Interviewer: What is the target, and where is its site?

Designer: It is a Bro-N domain-containing protein from Enterobacterales, and the site lies on helices in its C-terminal part. All structures and binding effects discussed here come from computation, not laboratory measurement.

Interviewer: The target sequence is: MNSVTKTELNFQGVSFQTISDIDGIWLSANQIGFALQYADDKAVQRIHARHCDEFTEKMTRVVRLTTPGGNQETRVFSLRGAHMVAMFARTPVAKEFRRWVLDILDREVSINIPATKMLSNREIHAHNANAMFDYFEVMCEAWFNQIEPALRAIESPLAGRLHDRFNDGAAFIYMIKEYADQQLQQGERPRIY

The starting design, a 93-residue minibinder, is: SLSKEELLSLPFWEMLKVLHARFAETLYEELGDLGPDEAEALFELLFRMAQTEREREAMEIFFEFLAEVFRERGRPEVGDVIERYAERLREAQ

Predicted complex (target, then binder):
């Protein structure tokens, strides 16, 4: 289906599907963790566990959802709960995610997503691949600038063993990003936000 | 292994899981022999090398990724050591 006829909550190419079984906008821990550029969805659950006394039932709860893996219980967050999660996040996009959530909260009385621009699957895929590349680049920054030099200074054989793994991984993710960018048509953009 | 077209055609969460799992498996092949005492010594050294806020931020993200790699492979004692260093980086602001 072409995305011309749909409107969705979208943060930097990450589409959030609202949960139809409950009132209001509720986002899964998995979606929030991904939007914050964590490697898996357990980072948000760890944040919640560490700071659970700061979350009310208006901010978070457990619901039963249909997921790609079938029906399962999952933790979901209201917009205020997602904002609270992002206050404890240390990822590069956390500030932008918090601003995005607050913008939606200011408009929650009427959820009107502009119909003037519809995203193609190509644009969504390119944004997702670029977000993965940026996330991986943060880890490569730590590796190449800090960790590898330290390992070489103490003559650890891990420096040489891991060097190729980081180079190969970076090259692969870069190739996926470049491929997704090359599929874009005239007027389409990666990193739509 | 999936082709580029197949990866981009996956739902986003599935694409993320595939790429994350591939990188995690590759790293674990090299780091899987770490015990908790070795992890403590290594991550203490790495923690001390982060001198700027940008360096601490980047290293925190890296440590959180590694902690999860070990936890998912049934090595929570090592993962918990690494997570403690990620928390120390976060608090060193």
């Amino acid at each position: 289906m072409n995305s011309v006829t749909k409107t969705e909550l979208n943060f930097q190419g990450v589409s959030f599907q609202t949960i139809s079984d409950i009132d209001g906008i509720w986002l899964s821990a998995n979606q929030i963790g991904f939007a914050l550029q964590y490697a898996d969805d357990k980072a948000v659950q760890r944040i919640h566990a560490r700071h659970c006394d700061e979350f009310t039932e208006k901010m978070t709860r457990v619901v039963r959802l249909t997921t790609p893996g079938g029906n399962q219980e999952t933790r979901v967050f209201s917009l205020r709960g997602a904002h609270m999660v992002a206050m404890f996040a240390r990822t590069p996009v956390a500030k932008e995610f918090r601003r995005w959530v607050l913008d939606i909260l200011d408009r929650e009385v009427s959820i009107n997503i502009p119909a003037t621009k519809m995203l193609s699957n190509r644009e969504i895929h390119a944004h997702n691949a670029n977000a993965m590349f940026d996330y991986f680049e943060v880890m490569c920054e730590a590796w190449f600038n800090q960790i590898e030099p330290a390992l070489r200074a103490i003559e650890s054989p891990l420096a040489g063993r891991l060097h190729d793994r980081f180079n190969d991984g970076a090259a692969f993710i870069y190739m996926i990003k470049e491929y997704a960018d090359q599929q874009l048509q005239q007027g389409e953009r990666p990193r739509i936000y | 292994s999936l082709s580029k077209e197949e990866l981009l055609s996956l739902p986003f969460w599935e694409m993320l899981k595939v790429l994350h799992a591939r990188f995690a498996e590759t790293l674990y092949e090299e780091l899987g022999d770490l015990g908790p005492d070795e992890a403590e010594a290594l991550f203490e050294l790495l923690f001390r090398m982060a001198q700027t806020e940008r360096e601490r931020e980047a290293m925190e993200i890296f440590f959180e990724f590694l902690a999860e790699v070990f936890r998912e492979r049934g090595r929570p004692e090592v993962g918990d050591v690494i997570e403690r260093y990620a928390e120390r980086l976060r608090e060193a602001q």

Each candidate is compared with the parent sequence, the best design so far. What does Phe62His do in binder helix 4?

Designer: The starting binder cannot be placed reliably on the target, so its contacts, including those of Phe62, are unknown. The replacement is predicted to impair binding. Placement stays uncertain, but histidine may be too polar here.

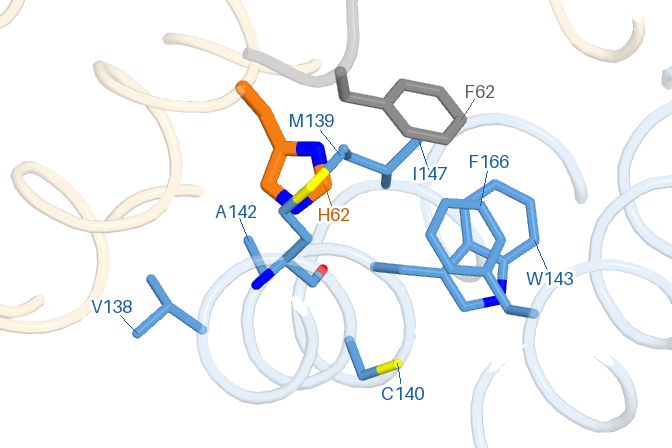
Phe62His is shown with the old side chain gray, the new one orange, and target residues including Met139, Ile147 and Phe166 blue. Each close-up shows one of several predicted models, with close polar atoms joined by dashes; the text counts only contacts that most of the models share.

Interviewer: What about Phe23Pro, in helix 2?

Designer: Phe23 has no known partners at this stage. Proline is predicted to diminish binding, again without a dependable pose. It lacks the backbone hydrogen that helices use for hydrogen bonding, so it probably distorts this one.

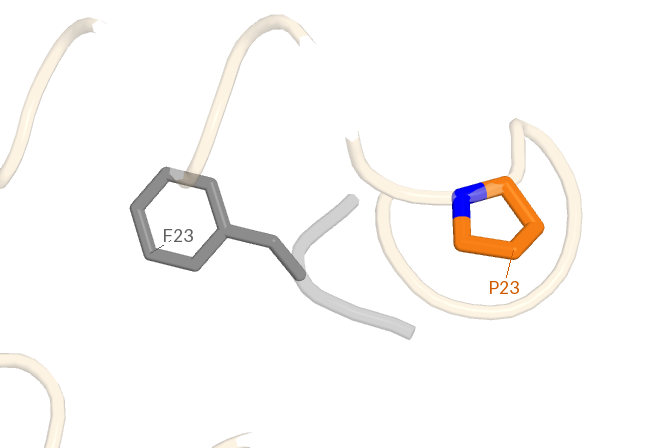
Phe23Pro is shown with the old binder laid onto the new pose and no target residue near enough to draw.

Interviewer: And Phe12Leu + Thr26Tyr, in the same helix?

Designer: Neither original residue has contacts to go on. Together the replacements are predicted to impair binding. The docking remains unresolved, so neither a cause nor a single culprit can be named.

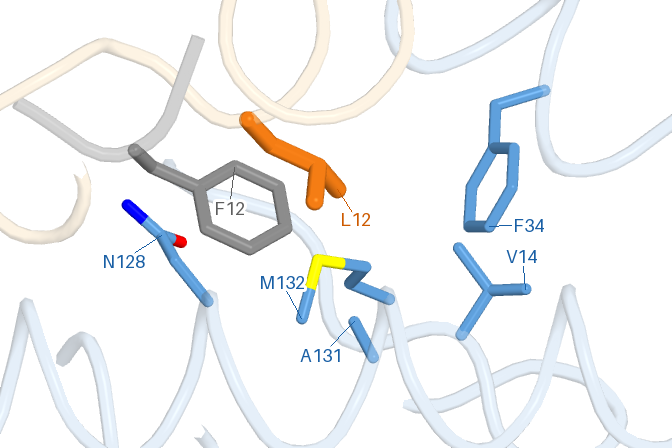
Phe12Leu appears with target residues including Asn128, Ala131 and Met132.

Interviewer: How does Glu72Lys, a charge reversal in helix 4, fare?

Designer: What Glu72 touches is likewise unknown. Predicted binding is about unchanged, and the parent sequence stays. There is still no trustworthy placement, so this says little about charge.

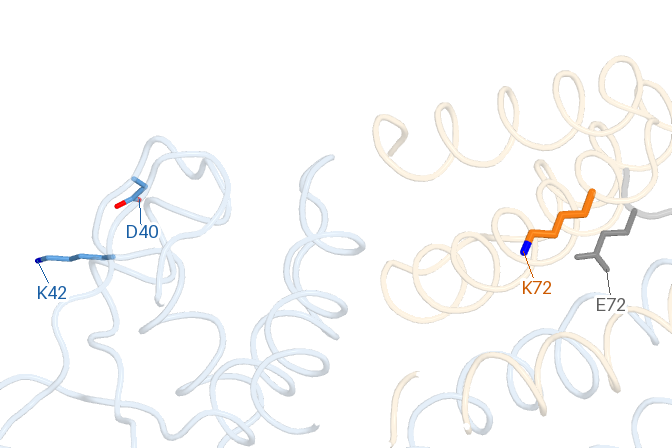
Glu72Lys is drawn with target Asp40 and Lys42.

Interviewer: What happens with Leu19Pro, in helix 2?

Designer: Leu19 cannot be assigned partners in the starting design. This candidate is predicted to diminish binding. Its position on the target is uncertain, but a proline within the helix plausibly disturbs the fold.

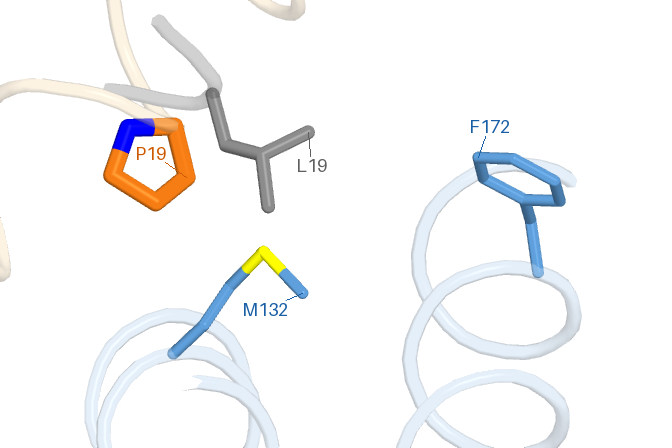
Leu19Pro is shown with target Met132 and Phe172.

Interviewer: And Phe62Val, back in helix 4?

Designer: The parent sequence is still the start, with Phe62's contacts undefined. Valine is predicted to boost binding greatly and is carried forward. The binder now has a well-defined pose, with Val62 against target Met139 and Ile147. Since histidine falls below phenylalanine, this spot seems to suit a side chain that is both compact and hydrophobic.

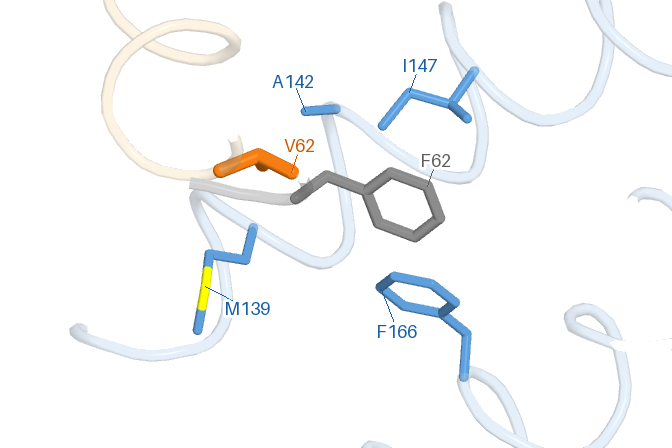
Phe62Val appears among target Met139, Ala142, Ile147 and Phe166.

Interviewer: What does Glu30Asp do?

Designer: Glu30, in helix 2, lies against target Arg161, Leu162 and Arg165, forming salt bridges with both arginines and a backbone hydrogen bond to Arg161. Shortening it is predicted to impair binding severely. The pose becomes unreliable. Aspartate keeps the charge, so reach probably matters, though its weaker helix preference could contribute.

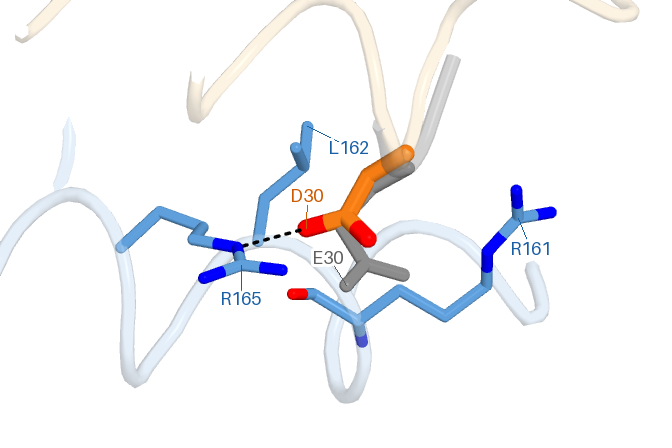
Glu30Asp is drawn with target Arg161, Leu162 and Arg165.

Interviewer: How about Thr26Gln + Leu31Gln, also in helix 2?

Designer: Thr26 only grazes target Arg165, while Leu31 rests on target Leu158 and Leu162. The pair is predicted to diminish binding sharply, leaving no clear placement. Putting a polar amide against those leucines is a likely cause, but the two effects are not separated.

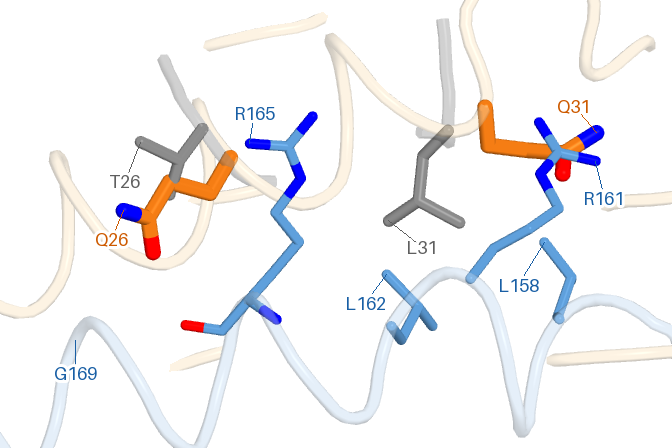
Thr26Gln + Leu31Gln is laid onto the earlier design's pose, with target residues including Leu158, Leu162 and Arg165.

Interviewer: And nearby Leu27Phe?

Designer: Leu27 sits against target Phe166. Phenylalanine is predicted to impair binding greatly. No dependable contacts emerge, but the ring may be too bulky for the space that leucine fills.

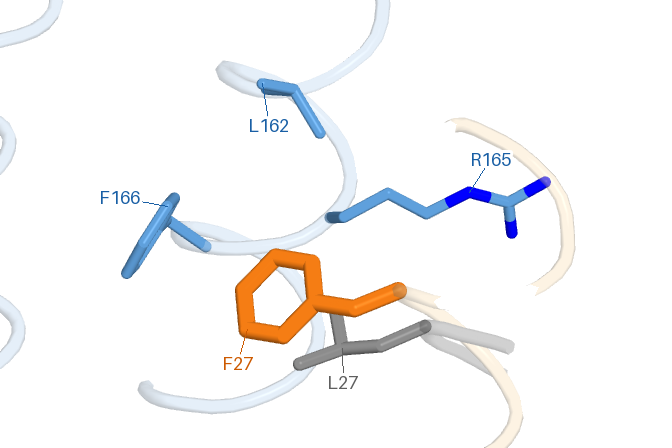
Leu27Phe is shown with target Leu162, Arg165 and Phe166.

Interviewer: What comes of Glu5Pro + Arg22Tyr?

Designer: Glu5, in helix 1, touches target Tyr179 and hydrogen-bonds to it. Arg22, in helix 2, leans on target Phe172. Replacing both is predicted to diminish binding steeply, and the docking turns uncertain. Proline cannot supply glutamate's side-chain hydrogen bond, and tyrosine may fit poorly where flexible arginine lies. Either or both could be responsible.

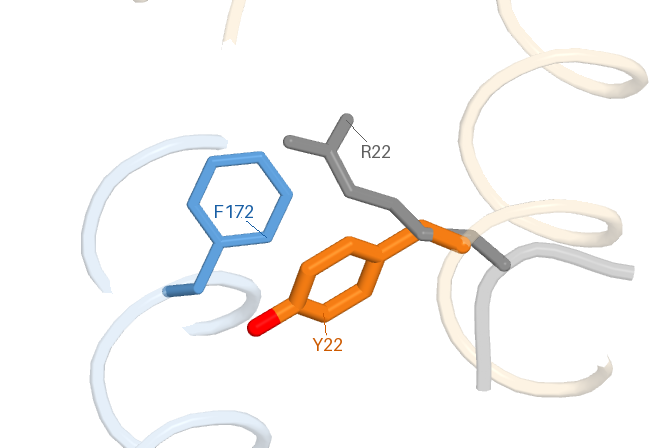
Arg22Tyr appears with target Phe172.

Interviewer: What about Glu30Lys?

Designer: Glu30 is the acid paired with target Arg161 and Arg165. Reversing its charge is predicted to impair binding heavily. The binder has no settled position, and lysine is probably repelled by the arginines. Taken with the aspartate result, this suggests that both charge and length count.

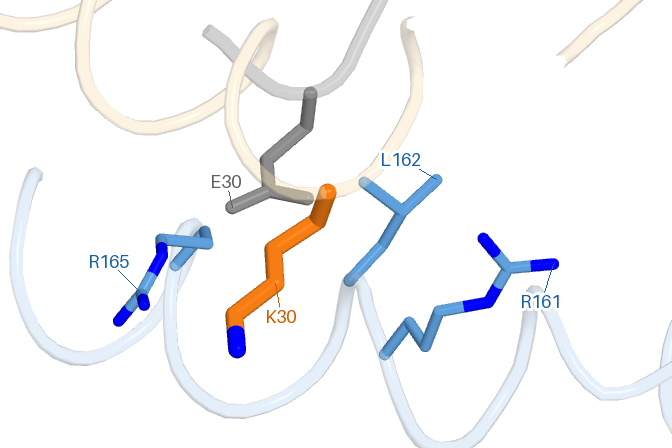
Glu30Lys is drawn with target Arg161, Leu162 and Arg165.

Interviewer: How does Leu16Val, in helix 2, compare?

Designer: Leu16 contacts target Met132 and Tyr135. Valine is predicted to leave binding much the same and is not kept. It only brushes Met132. Elsewhere, binder Ile61 gains contact with target Tyr135, and binder Phe23 loses target Gly169. Leucine's full bulk appears dispensable here.

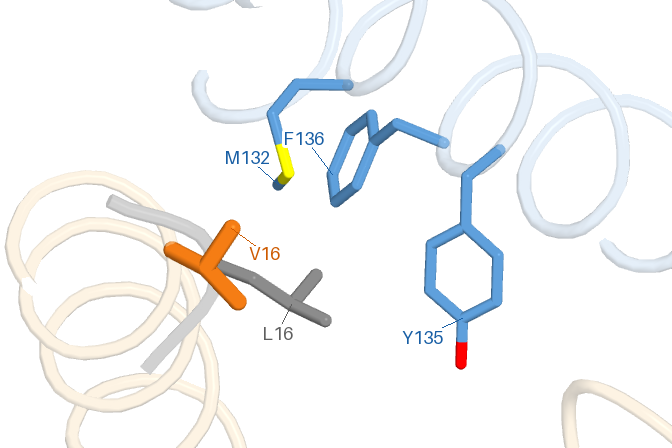
Leu16Val is shown with target Met132, Tyr135 and Phe136.

Interviewer: And Trp13Glu, earlier in that helix?

Designer: Trp13 makes only glancing contact with target Asp106. Glutamate is predicted to improve binding and joins the parent sequence. Glu13 lies against target Lys95 and forms a salt bridge with target Arg98. Binder Leu19 also gains target Ile173, while binder Phe12 loses target Ala131. Trading a little-used ring for an acid near basic residues may explain the gain.

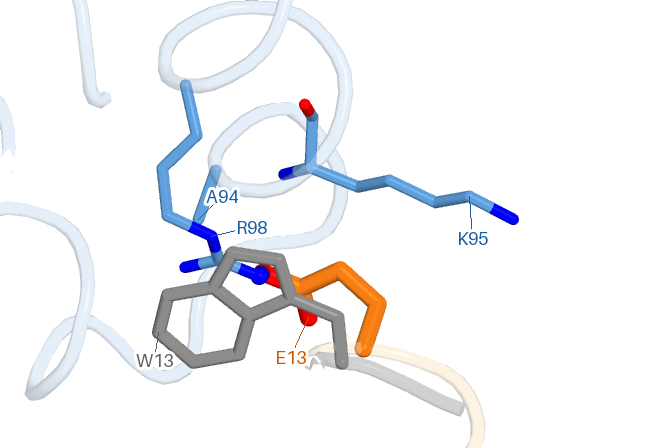
Trp13Glu is shown with the old binder laid onto the new pose, beside target Ala94, Lys95 and Arg98.

Interviewer: What does Leu16Ser + Glu53Gln do?

Designer: Leu16 now rests on target Met132, and Glu53, in helix 4, has no consistent target partner. This candidate is predicted to boost binding, and both replacements are carried forward. Ser16 still meets Met132 and Gln53 still lacks a partner, so the contacts do not explain the gain, and neither replacement can take sole credit.

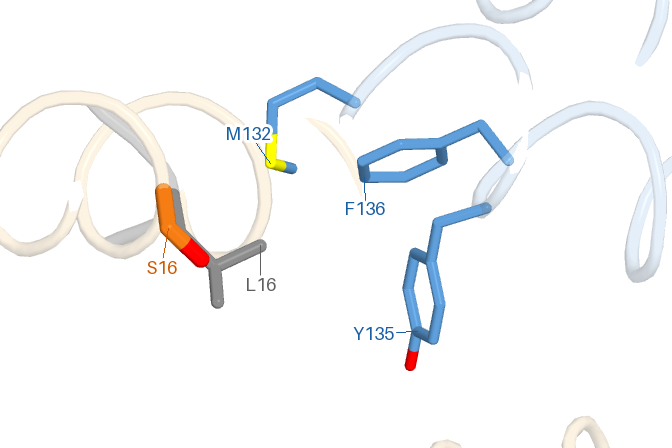
Leu16Ser appears with target Met132, Tyr135 and Phe136.

Interviewer: How about Arg22Leu?

Designer: Arg22 still lies against target Phe172. Leucine is predicted to diminish binding drastically, and the pose is no longer dependable. Arginine's long chain and flat, charged tip may suit the aromatic ring in a way that hydrophobicity alone cannot.

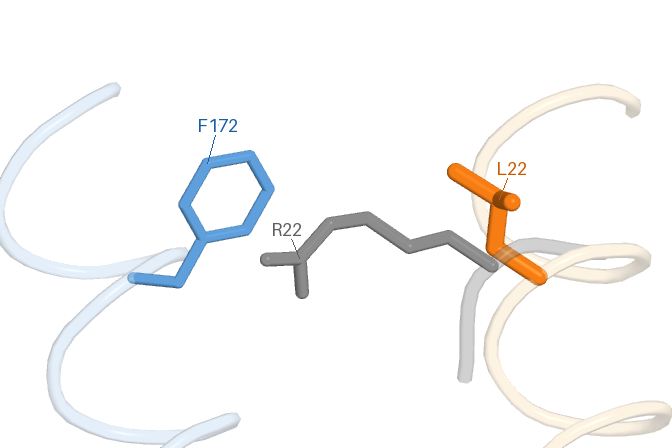
Arg22Leu is drawn with target Phe172.

Interviewer: And Glu5Ile?

Designer: Glu5 retains its contact and hydrogen bond with target Tyr179. The replacement is predicted to impair binding severely. The binder cannot be placed with confidence, plausibly because isoleucine's side chain cannot accept that hydrogen bond.

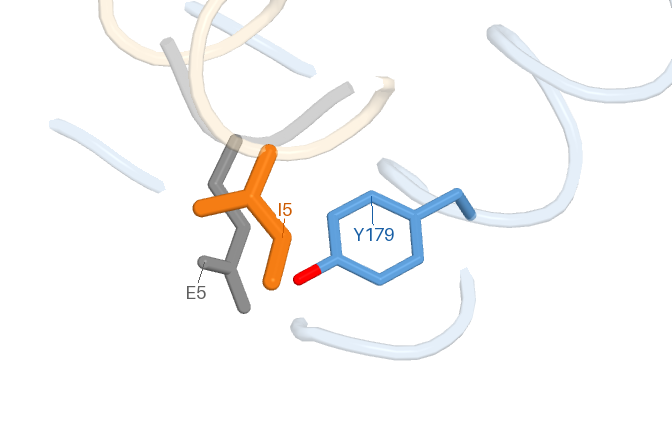
Glu5Ile is shown with target Tyr179.

Interviewer: Which design is best overall?

Designer: The one carrying Trp13Glu + Leu16Ser + Glu53Gln + Phe62Val. It has a confidently modelled interface and is predicted to bind far better than the start. Its sequence is: SLSKEELLSLPFEEMSKVLHARFAETLYEELGDLGPDEAEALFELLFRMAQTQREREAMEIVFEFLAEVFRERGRPEVGDVIERYAERLREAQ

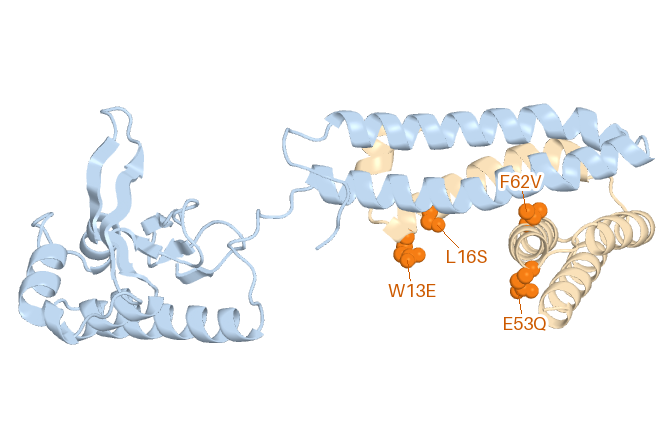
The whole final complex is shown with the target pale blue, the binder pale orange, and side chains that differ from the start as orange spheres.

Interviewer: What does this target want from a binder?

Designer: The predictions favor a closely fitted hydrophobic face with specific polar contacts around it. The clearest preference is for a compact hydrophobic residue at binder position 62, against target Met139 and Ile147. Leucine suits position 27 against target Phe166, and probably position 31 against target Leu158 and Leu162.

Binder Leu19 and Phe23 extend that face over target Phe136 and neighboring residues. Binder Leu7 and Leu8 in helix 1, Leu45, Leu46 and Met49 in helix 3, and Met59, Ile61 and Phe65 in helix 4 add further packing, though no candidate tests them.

Among polar residues, the predictions favor glutamate at 30 for target Arg161 and Arg165, glutamate at 5 for target Tyr179, and arginine at 22 for target Phe172. Glutamate also outranks tryptophan at 13, although its salt bridge is not among the final design's contacts, and position 16 tolerates smaller side chains.

They disfavor proline within helix 2, aromatic rings at 27 and 62, a shorter acid or a positive charge at 30, and aliphatic replacements at 5 and 22.